The target was SufE from Eggerthellaceae, a protein of iron-sulfur metabolism, and the sequence used may represent one domain of it. The site was a mostly helical surface that mixed acidic side chains with aliphatic and aromatic ones. The binder was a 112-residue nanobody. All structures and effects described here came from computational modelling and scoring of the interface, not from experiment.

Target sequence: MGNVQKSIAELQDKIVDDFLAIGDPLSQYEYLLEFAASLPKLDAQNKIDENLVEGCQSRVWLILECKNDRLSLTADSDTLIVRGILNLLIEILDGQSCSEVAAADLYFLREANLMMTFNEARRKGIGSAIASIKAYAASQTNLG

Starting nanobody: EVQLVESGGGLVQAGGSLRLSCVASGITIRRSGYAWYRQPPGNERDWVATILFRFTKYADSVKGRFTVSRDNAKNTLYLQMNSLEPEDTATYYCWDRRRDIWGQGTLVTVSS

The predicted pose of the binder on its target:
């Protein structure tokens, strides 16, 4: 009973704690690259325009499913550091209730200082990816 | 299933050395933070050491004597314990900080 699924808020808090414990921005960036390196690449057949997030300067592919109110999230990007952010989103959101994903505030980006290393276009693109995930999740909560 | 399994405990004489292992299954240790705790007989669990990414931190009582490390290829955490003292006697636990998962523990007894 000690290994219960953590909430979206708890997972974000744990990620924030880890990044803040590392402290300096260069080491935090290097840690984010560990997440980038460990994100599985999508097969080329899934790197199609239908899966692309609109409004991103980087190419971001999302594959989203919601079955029995549980989100399945897979993702890839042509940009290394964006892959790191996508893998963090997967750690927080994959397997979570679609209704909870739709309502979630993803404050970890602000509180872990992850956005300080990104230019304006990249921040907007990450925002677009998050908006796409939440919109998809919301669309699934009204299907029976 | 996610599990952490400690091993390497045993009886050792004061001044000796011992290496504990914590093997993870069902998770990849590379992207999480891990800690070693110990519970002396009849006492509460005390923090010993933490490894997060490439960074380590130690309780003052073990600083300079204990080293925490990991082998990502083997999905295993280690605690190297040198210059052991009788007060190091305890059950040692590894802990996944992100998931709040504990191992079952391994007993270390340091005789004088």
């Amino acid at each position: 009973m000690g290994n219960v699924q953590k909430s979206i808020a708890e997972l974000q808090d744990k990620i924030v704690d880890d990044f803040l414990a590392i402290g300096d921005p260069l080491s935090q960036y290097e840690y984010l690259l560990e997440f980038a390196a460990s994100l599985p690449k999508l097969d080329a057949q899934n790197k199609i325009d239908e899966n692309l997030v609109e409004g991103c300067q980087s190419r971001v592919w999302l594959i989203l499913e919601c079955k029995n109110d549980r989100l399945s999230l897979t993702a890839d990007s042509d940009t290394l550091i964006v892959r790191g952010i996508l893998n963090l989103l997967i750690e927080i959101l994959d397997g979570q209730s679609c209704s909870e994903v739709a309502a979630a505030d993803l404050y970890f980006l602000r509180e872990a200082n992850l956005m300080m290393t990104f230019n304006e276009a990249r921040r907007k693109g990450i925002g677009s990816a998050i908006a796409s995930i939440k919109a998809y999740a919301a669309s699934q909560t009204n299907l029976g | 299933e996610v599990q952490l399994v400690e091993s390497g405990g045993g009886l050792v004489q004061a001044g000796g050395s011992l290496r504990l292992s914590c093997v993870a299954s069902g998770i990849t240790i590379r992207r999480s933070g891990y800690a070693w705790y110990r519970q002396p007989p009849g006492n509460e669990r005390d923090w010993v050491a933490t490894i997060l990414f490439r960074f380590t931190k130690y309780a003052d009582s073990v600083k300079g004597r204990f080293t925490v490390s990991r082998d990502n290829a083997k999905n295993t955490l280690y605690l190297q314990m040198n210059s052991l003292e009788p007060e190091d006697t305890a059950t040692y636990y590894c802990w996944d900080r992100r998931r709040d998962i504990w191992g079952q523990g391994t007993l270390v007894t340091v005789s004088s």

Residues are numbered sequentially along each chain rather than by an antibody scheme, and substitutions always refer to the binder. In the starting model, CDR1 lay against the target's Y31, E34, F35 and S38, and CDR2 covered its I22 and reached E30. CDR3 presented arginines to the target's D18 and E91.

The first variant was F55Y+R98S. Binder F55, in CDR2, had packed against target I22 and S27. Binder R98, in CDR3, had formed salt bridges with target D18 and E91, hydrogen-bonded to Y31 and lain along K14 and I15. The variant scored far below the starting design, which remained the current lead. No reliable binding mode emerged. Serine is too short and lacks the charge to replace those arginine contacts, a plausible cause, although the tyrosine may also have contributed.

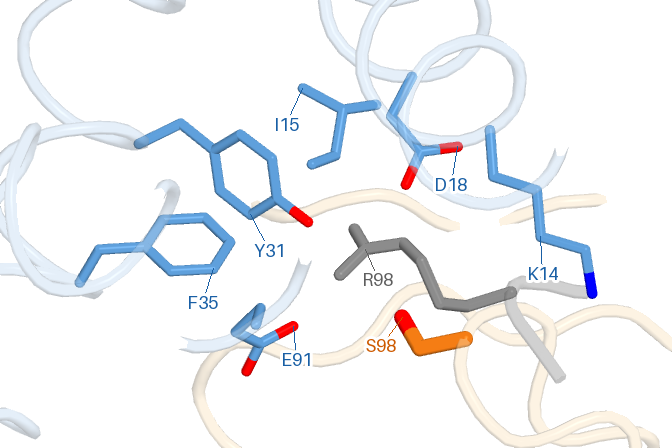
R98S near target K14, I15, D18, Y31, F35 and E91, with the old side chain in gray, the new one in orange and target residues in blue. These views use one predicted model apiece and draw its polar contacts as dashes; only those that persist from model to model count as bonds in the text.

F55V changed only the phenylalanine that rested on target I22 and S27. It ranked higher and became the current lead. The valine only grazed I22, while binder F53 picked up packing against target S27. A large ring at position 55 was evidently unnecessary, and removing it may have let the neighbouring phenylalanine settle better.

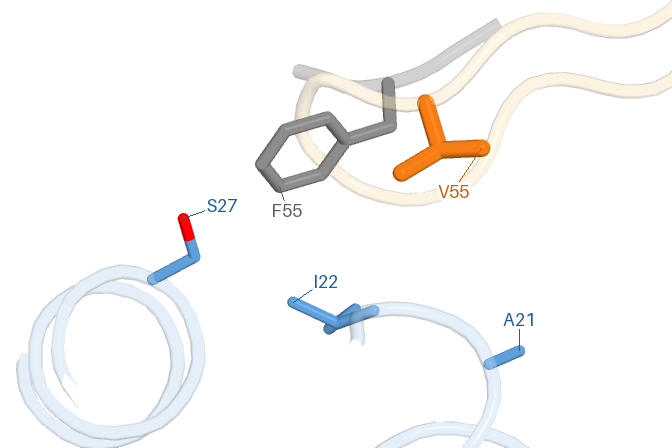
F55V with target A21, I22 and S27.

R31W+R97N+R99K replaced three arginines. Binder R31, in CDR1, had packed on target E34, F35 and S38, with a salt bridge to E91, a hydrogen bond to S38 and a backbone hydrogen bond to Y31. In CDR3, R97 had paired with target D18, and R99 with E91. The predicted effect was strongly negative, and the nanobody could not be placed with confidence. Lost charge pairing or the bulk of tryptophan could have been responsible, but the three changes could not be separated.

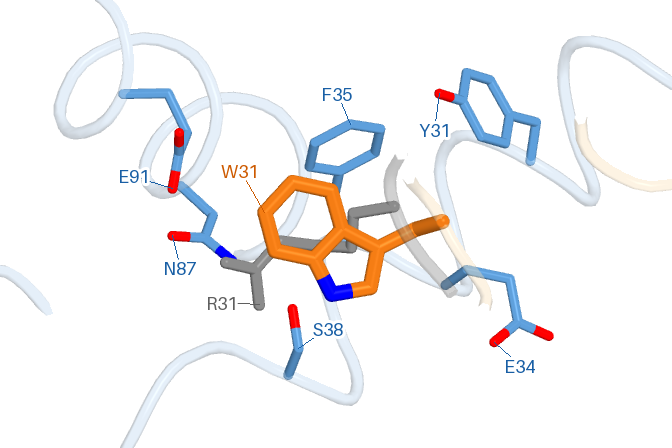
R31W among target Y31, E34, F35, S38, N87 and E91.

R97Y, on its own, exchanged the arginine that bridged to target D18 for a neutral aromatic residue. This variant was far inferior by the score and gave no trustworthy pose. The result suggested that, in this setting, the charge pair with D18 helped hold CDR3 in place.

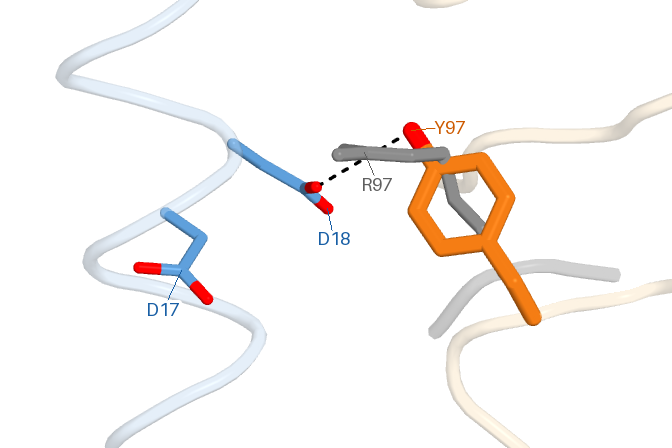
R97Y beside target D17 and D18.

R30G removed the CDR1 side chain that formed a salt bridge with target E34. The variant was predicted to bind more weakly than the current lead. Glycine made only marginal contact with E34. Binder V55 gained packing on target I22, but R98 lost its packing on target K14. The missing salt bridge was the simplest explanation, perhaps compounded by a more flexible loop.

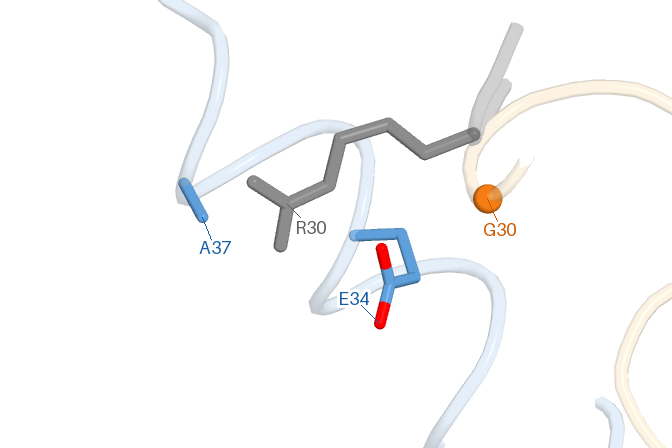
R30G with target E34 and A37.

I101W enlarged a CDR3 residue that packed against N3, in a loop near the start of the target chain. It scored above the current lead and was carried forward. Tryptophan packed on the same asparagine. Its broader surface may have helped, but the contacts alone did not explain the gain.

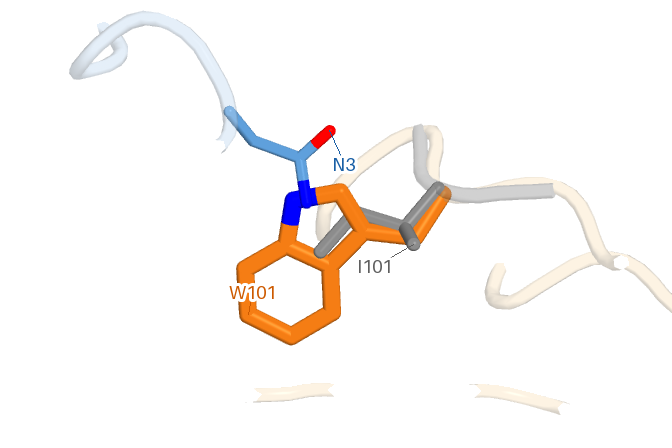
I101W next to target N3.

S32Y+F53V+R98Y altered all three CDRs. Binder S32 had only brushed target Y31, whereas F53 had packed against target I22, S27, E30, Y31 and E34. R98 had still linked target D18, E91 and Y31 while lying on K14 and I15. The variant ranked far lower, with no dependable model of the complex. Shrinking a central aromatic residue and removing a well-connected charge both looked costly, and the larger residue at 32 could have added crowding. None could be blamed individually.

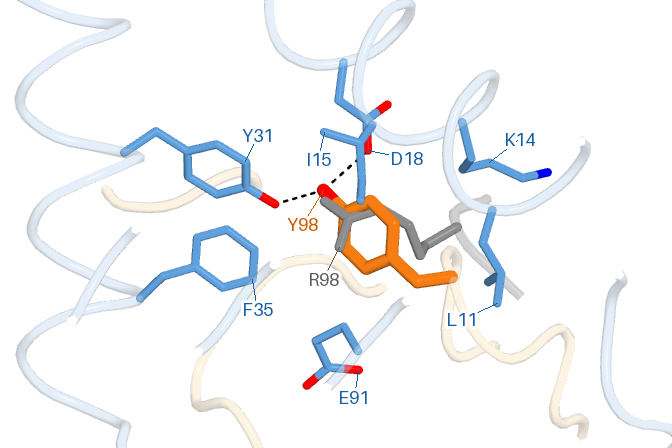
R98Y amid target L11, K14, I15, D18, Y31, F35 and E91.

R31I put a branched hydrophobic residue in place of the arginine that bonded to target S38 and E91 and packed on F35 and S38. The variant was predicted to bind more tightly and became the current lead. Isoleucine kept the backbone hydrogen bond to target Y31 and packed on E34, F35 and E91. Binder R99 gained packing on target L11 and a hydrogen bond to the backbone of E91. A compact nonpolar side chain probably suited the surface around F35, and the salt bridge may have been dispensable because R98 and R99 already paired with E91.

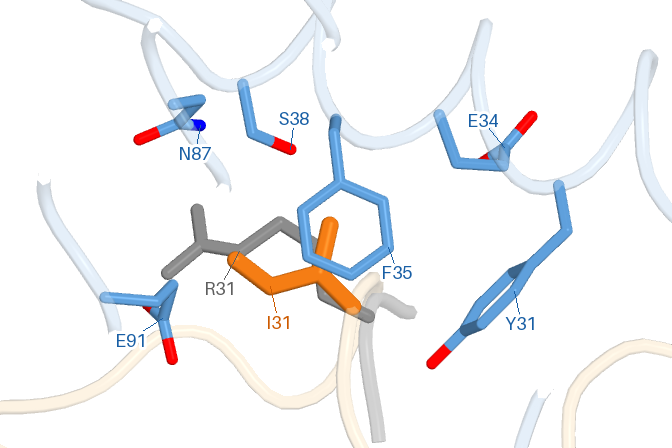
R31I among target Y31, E34, F35, S38, N87 and E91.

R97Y was then made in this lead, where the arginine had a salt bridge to target D18 and a backbone hydrogen bond to K14. It scored far below the current lead. The tyrosine was only in glancing contact with K14 and D18. Binder I31 gained packing on target S38, while R99 lost its packing on L11. The ring seemed to have given up the arginine's polar interactions without finding a replacement.

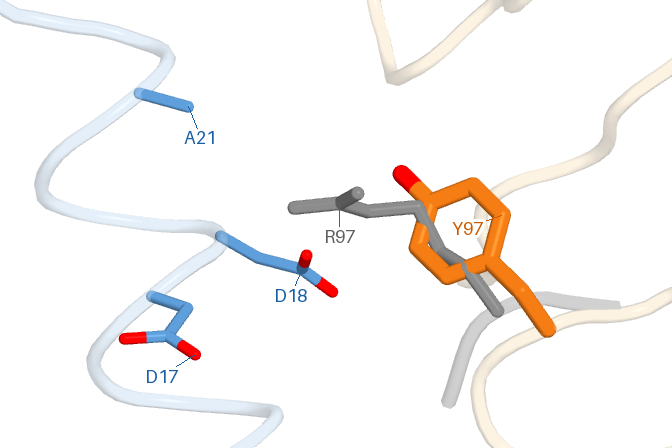
R97Y with target D17, D18 and A21.

R30G was also revisited, this time removing an arginine that both packed on target E34 and paired with its charge. The predicted effect was negative. Glycine had no persistent contact with the target. Binder R98 also lost its packing on target I15, and R99 lost both L11 and the backbone bond to E91. These distant losses suggested that R30 helped steady the whole pose.

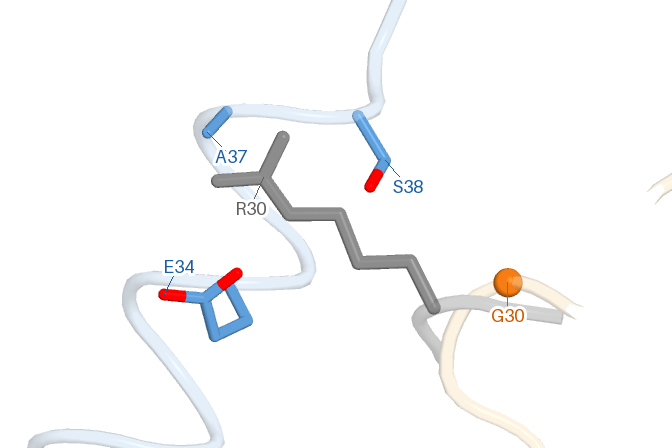
R30G near target E34, A37 and S38.

Y34L+R54K combined a change at binder Y34, which had no stable target contact, with one at R54, which formed a salt bridge from CDR2 to target E30. The pair was superior by the score, and both substitutions were kept. Lysine preserved the bridge, leucine stayed out of the interface, and binder R99 lost its packing on target L11. Either basic residue could apparently serve E30, but the contacts showed neither why the pair helped nor which change mattered.

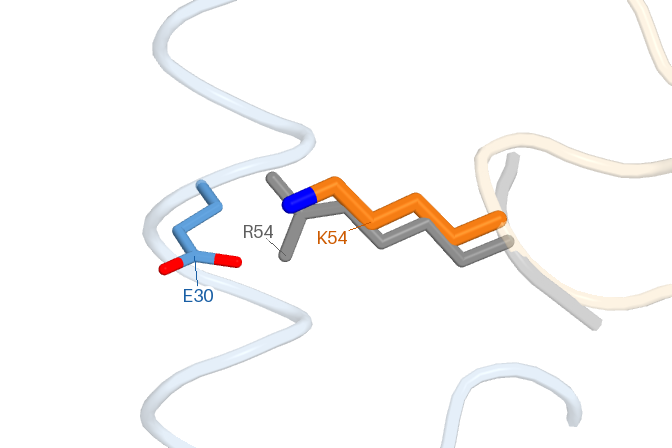
R54K facing target E30.

R97Q+R98N+R99G neutralized the arginine run in CDR3. R97 had paired with target D18, R98 with D18 and E91, and R99 with E91. R98 had also contacted target I15 and Y31, and R99 the backbone of E91. The variant was predicted to bind much more weakly. Glutamine hydrogen-bonded to D18, both it and asparagine packed on target K14, and glycine made no lasting contact. Binder V55 gained packing on target I22, but D100 lost its salt bridge to target K6 and R30 its packing on E34. Neutral residues at all three positions probably could not satisfy this acidic patch.

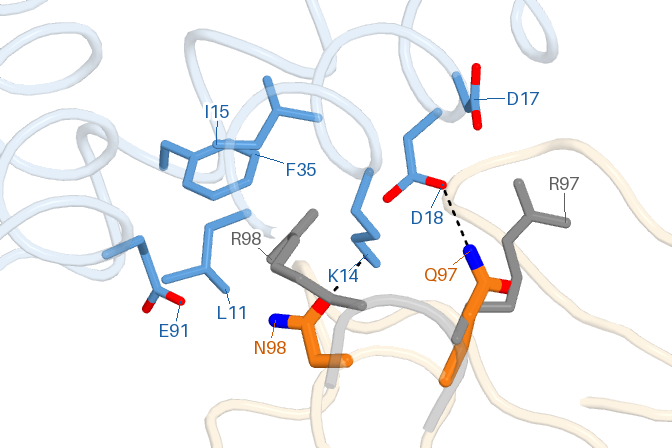
R98N and R97Q with target L11, K14, I15, D17, D18, F35 and E91.

I31T+F53I+R97G reduced side chains in each CDR. Binder I31 had packed on target E34, F35 and E91, with its backbone bonded to Y31. F53 had covered target I22, E30, Y31 and E34, and R97 had paired with D18. The variant ranked far lower and yielded no convincing pose. Losing nonpolar surface and a salt bridge together was a likely cause, though the share of each substitution was unknown.

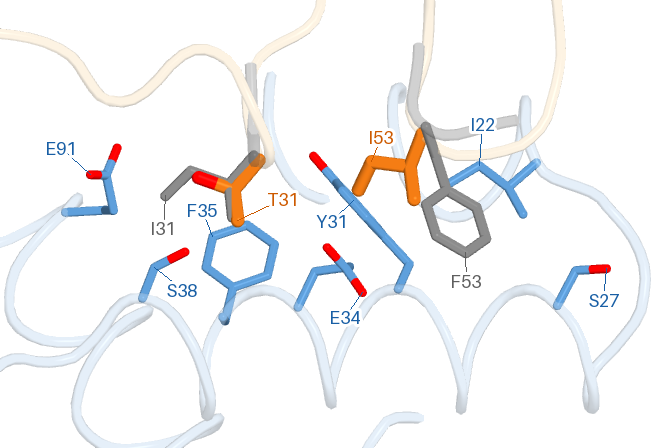
I31T and F53I, laid onto the earlier design's pose, with target I22, S27, Y31, E34, F35, S38 and E91.

R97Y was tested in the lead carrying L34 and K54, again replacing the salt bridge to target D18. It was inferior by the score. Here the tyrosine packed on D18 and hydrogen-bonded to it, but a neutral contact apparently did not make up for the charge pair.

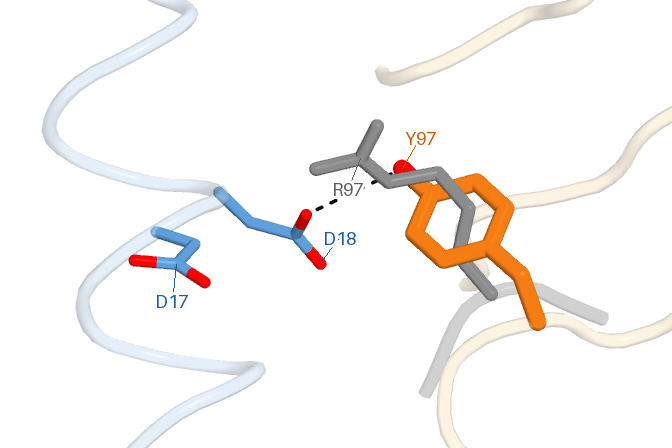
R97Y beside target D17 and D18.

I29V+G33N+R97Y joined that same exchange of the D18-binding arginine to changes at two CDR1 residues, neither of which had touched the target consistently. The variant scored above the current lead and replaced it. V29 remained out of contact, but N33 packed on target D18 and hydrogen-bonded to it. Y97 now packed on target K14 and D17, with a hydrogen bond to D17 and a backbone hydrogen bond to K14. Because R97Y alone had ranked lower in the same lead, the CDR1 pair made the difference. Most likely N33 took over at D18 and freed the tyrosine for neighbouring residues, although a role for V29 was not excluded.

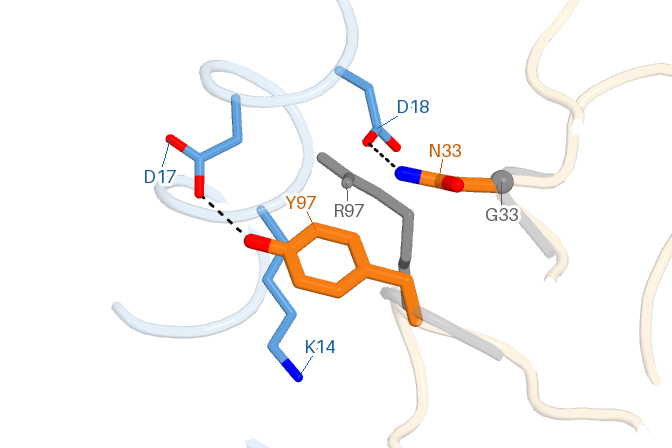
R97Y and G33N with target K14, D17 and D18.

This design was the best overall. It carried I29V+R31I+G33N+Y34L+R54K+F55V+R97Y+I101W, had a confidently modelled interface and ranked far higher than the starting nanobody.

Final nanobody: EVQLVESGGGLVQAGGSLRLSCVASGITVRISNLAWYRQPPGNERDWVATILFKVTKYADSVKGRFTVSRDNAKNTLYLQMNSLEPEDTATYYCWDYRRDWWGQGTLVTVSS

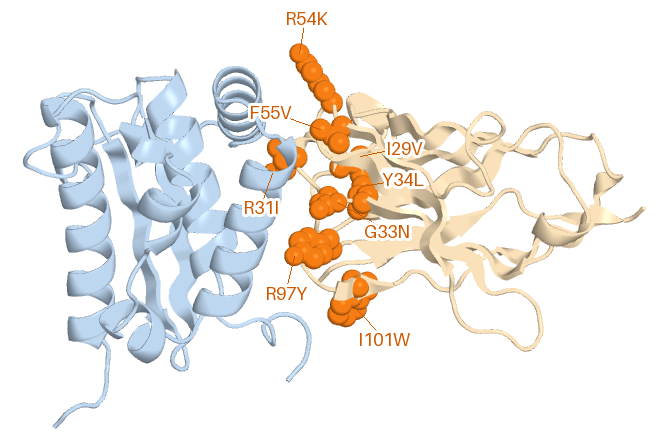
The whole final complex, with the target in pale blue, the binder in pale orange and side chains that differ from the start as orange spheres.

Taken together, the predictions favored a hydrophobic centre surrounded by charge pairs. Binder L52 and the aromatic F53 covered target I22 and Y31, and a compact nonpolar residue at binder position 31 suited target F35. Basic residues met the target's acids: R30 at E34, K54 at E30, R98 at D18 and E91, and R99 at E91. Binder D100 paired with target K6. Target D18 appeared to need a further partner, either arginine at binder position 97 or asparagine at 33, with tyrosine at 97 then reaching target K14 and D17. At the edges, valine was preferred at binder position 55 and tryptophan at 101. The predictions argued against glycine at 30, tyrosine at 97 without the accompanying CDR1 changes, and stripping the charge from CDR3. Replacing R98 or shrinking F53 also looked risky, although both were tested only in combinations.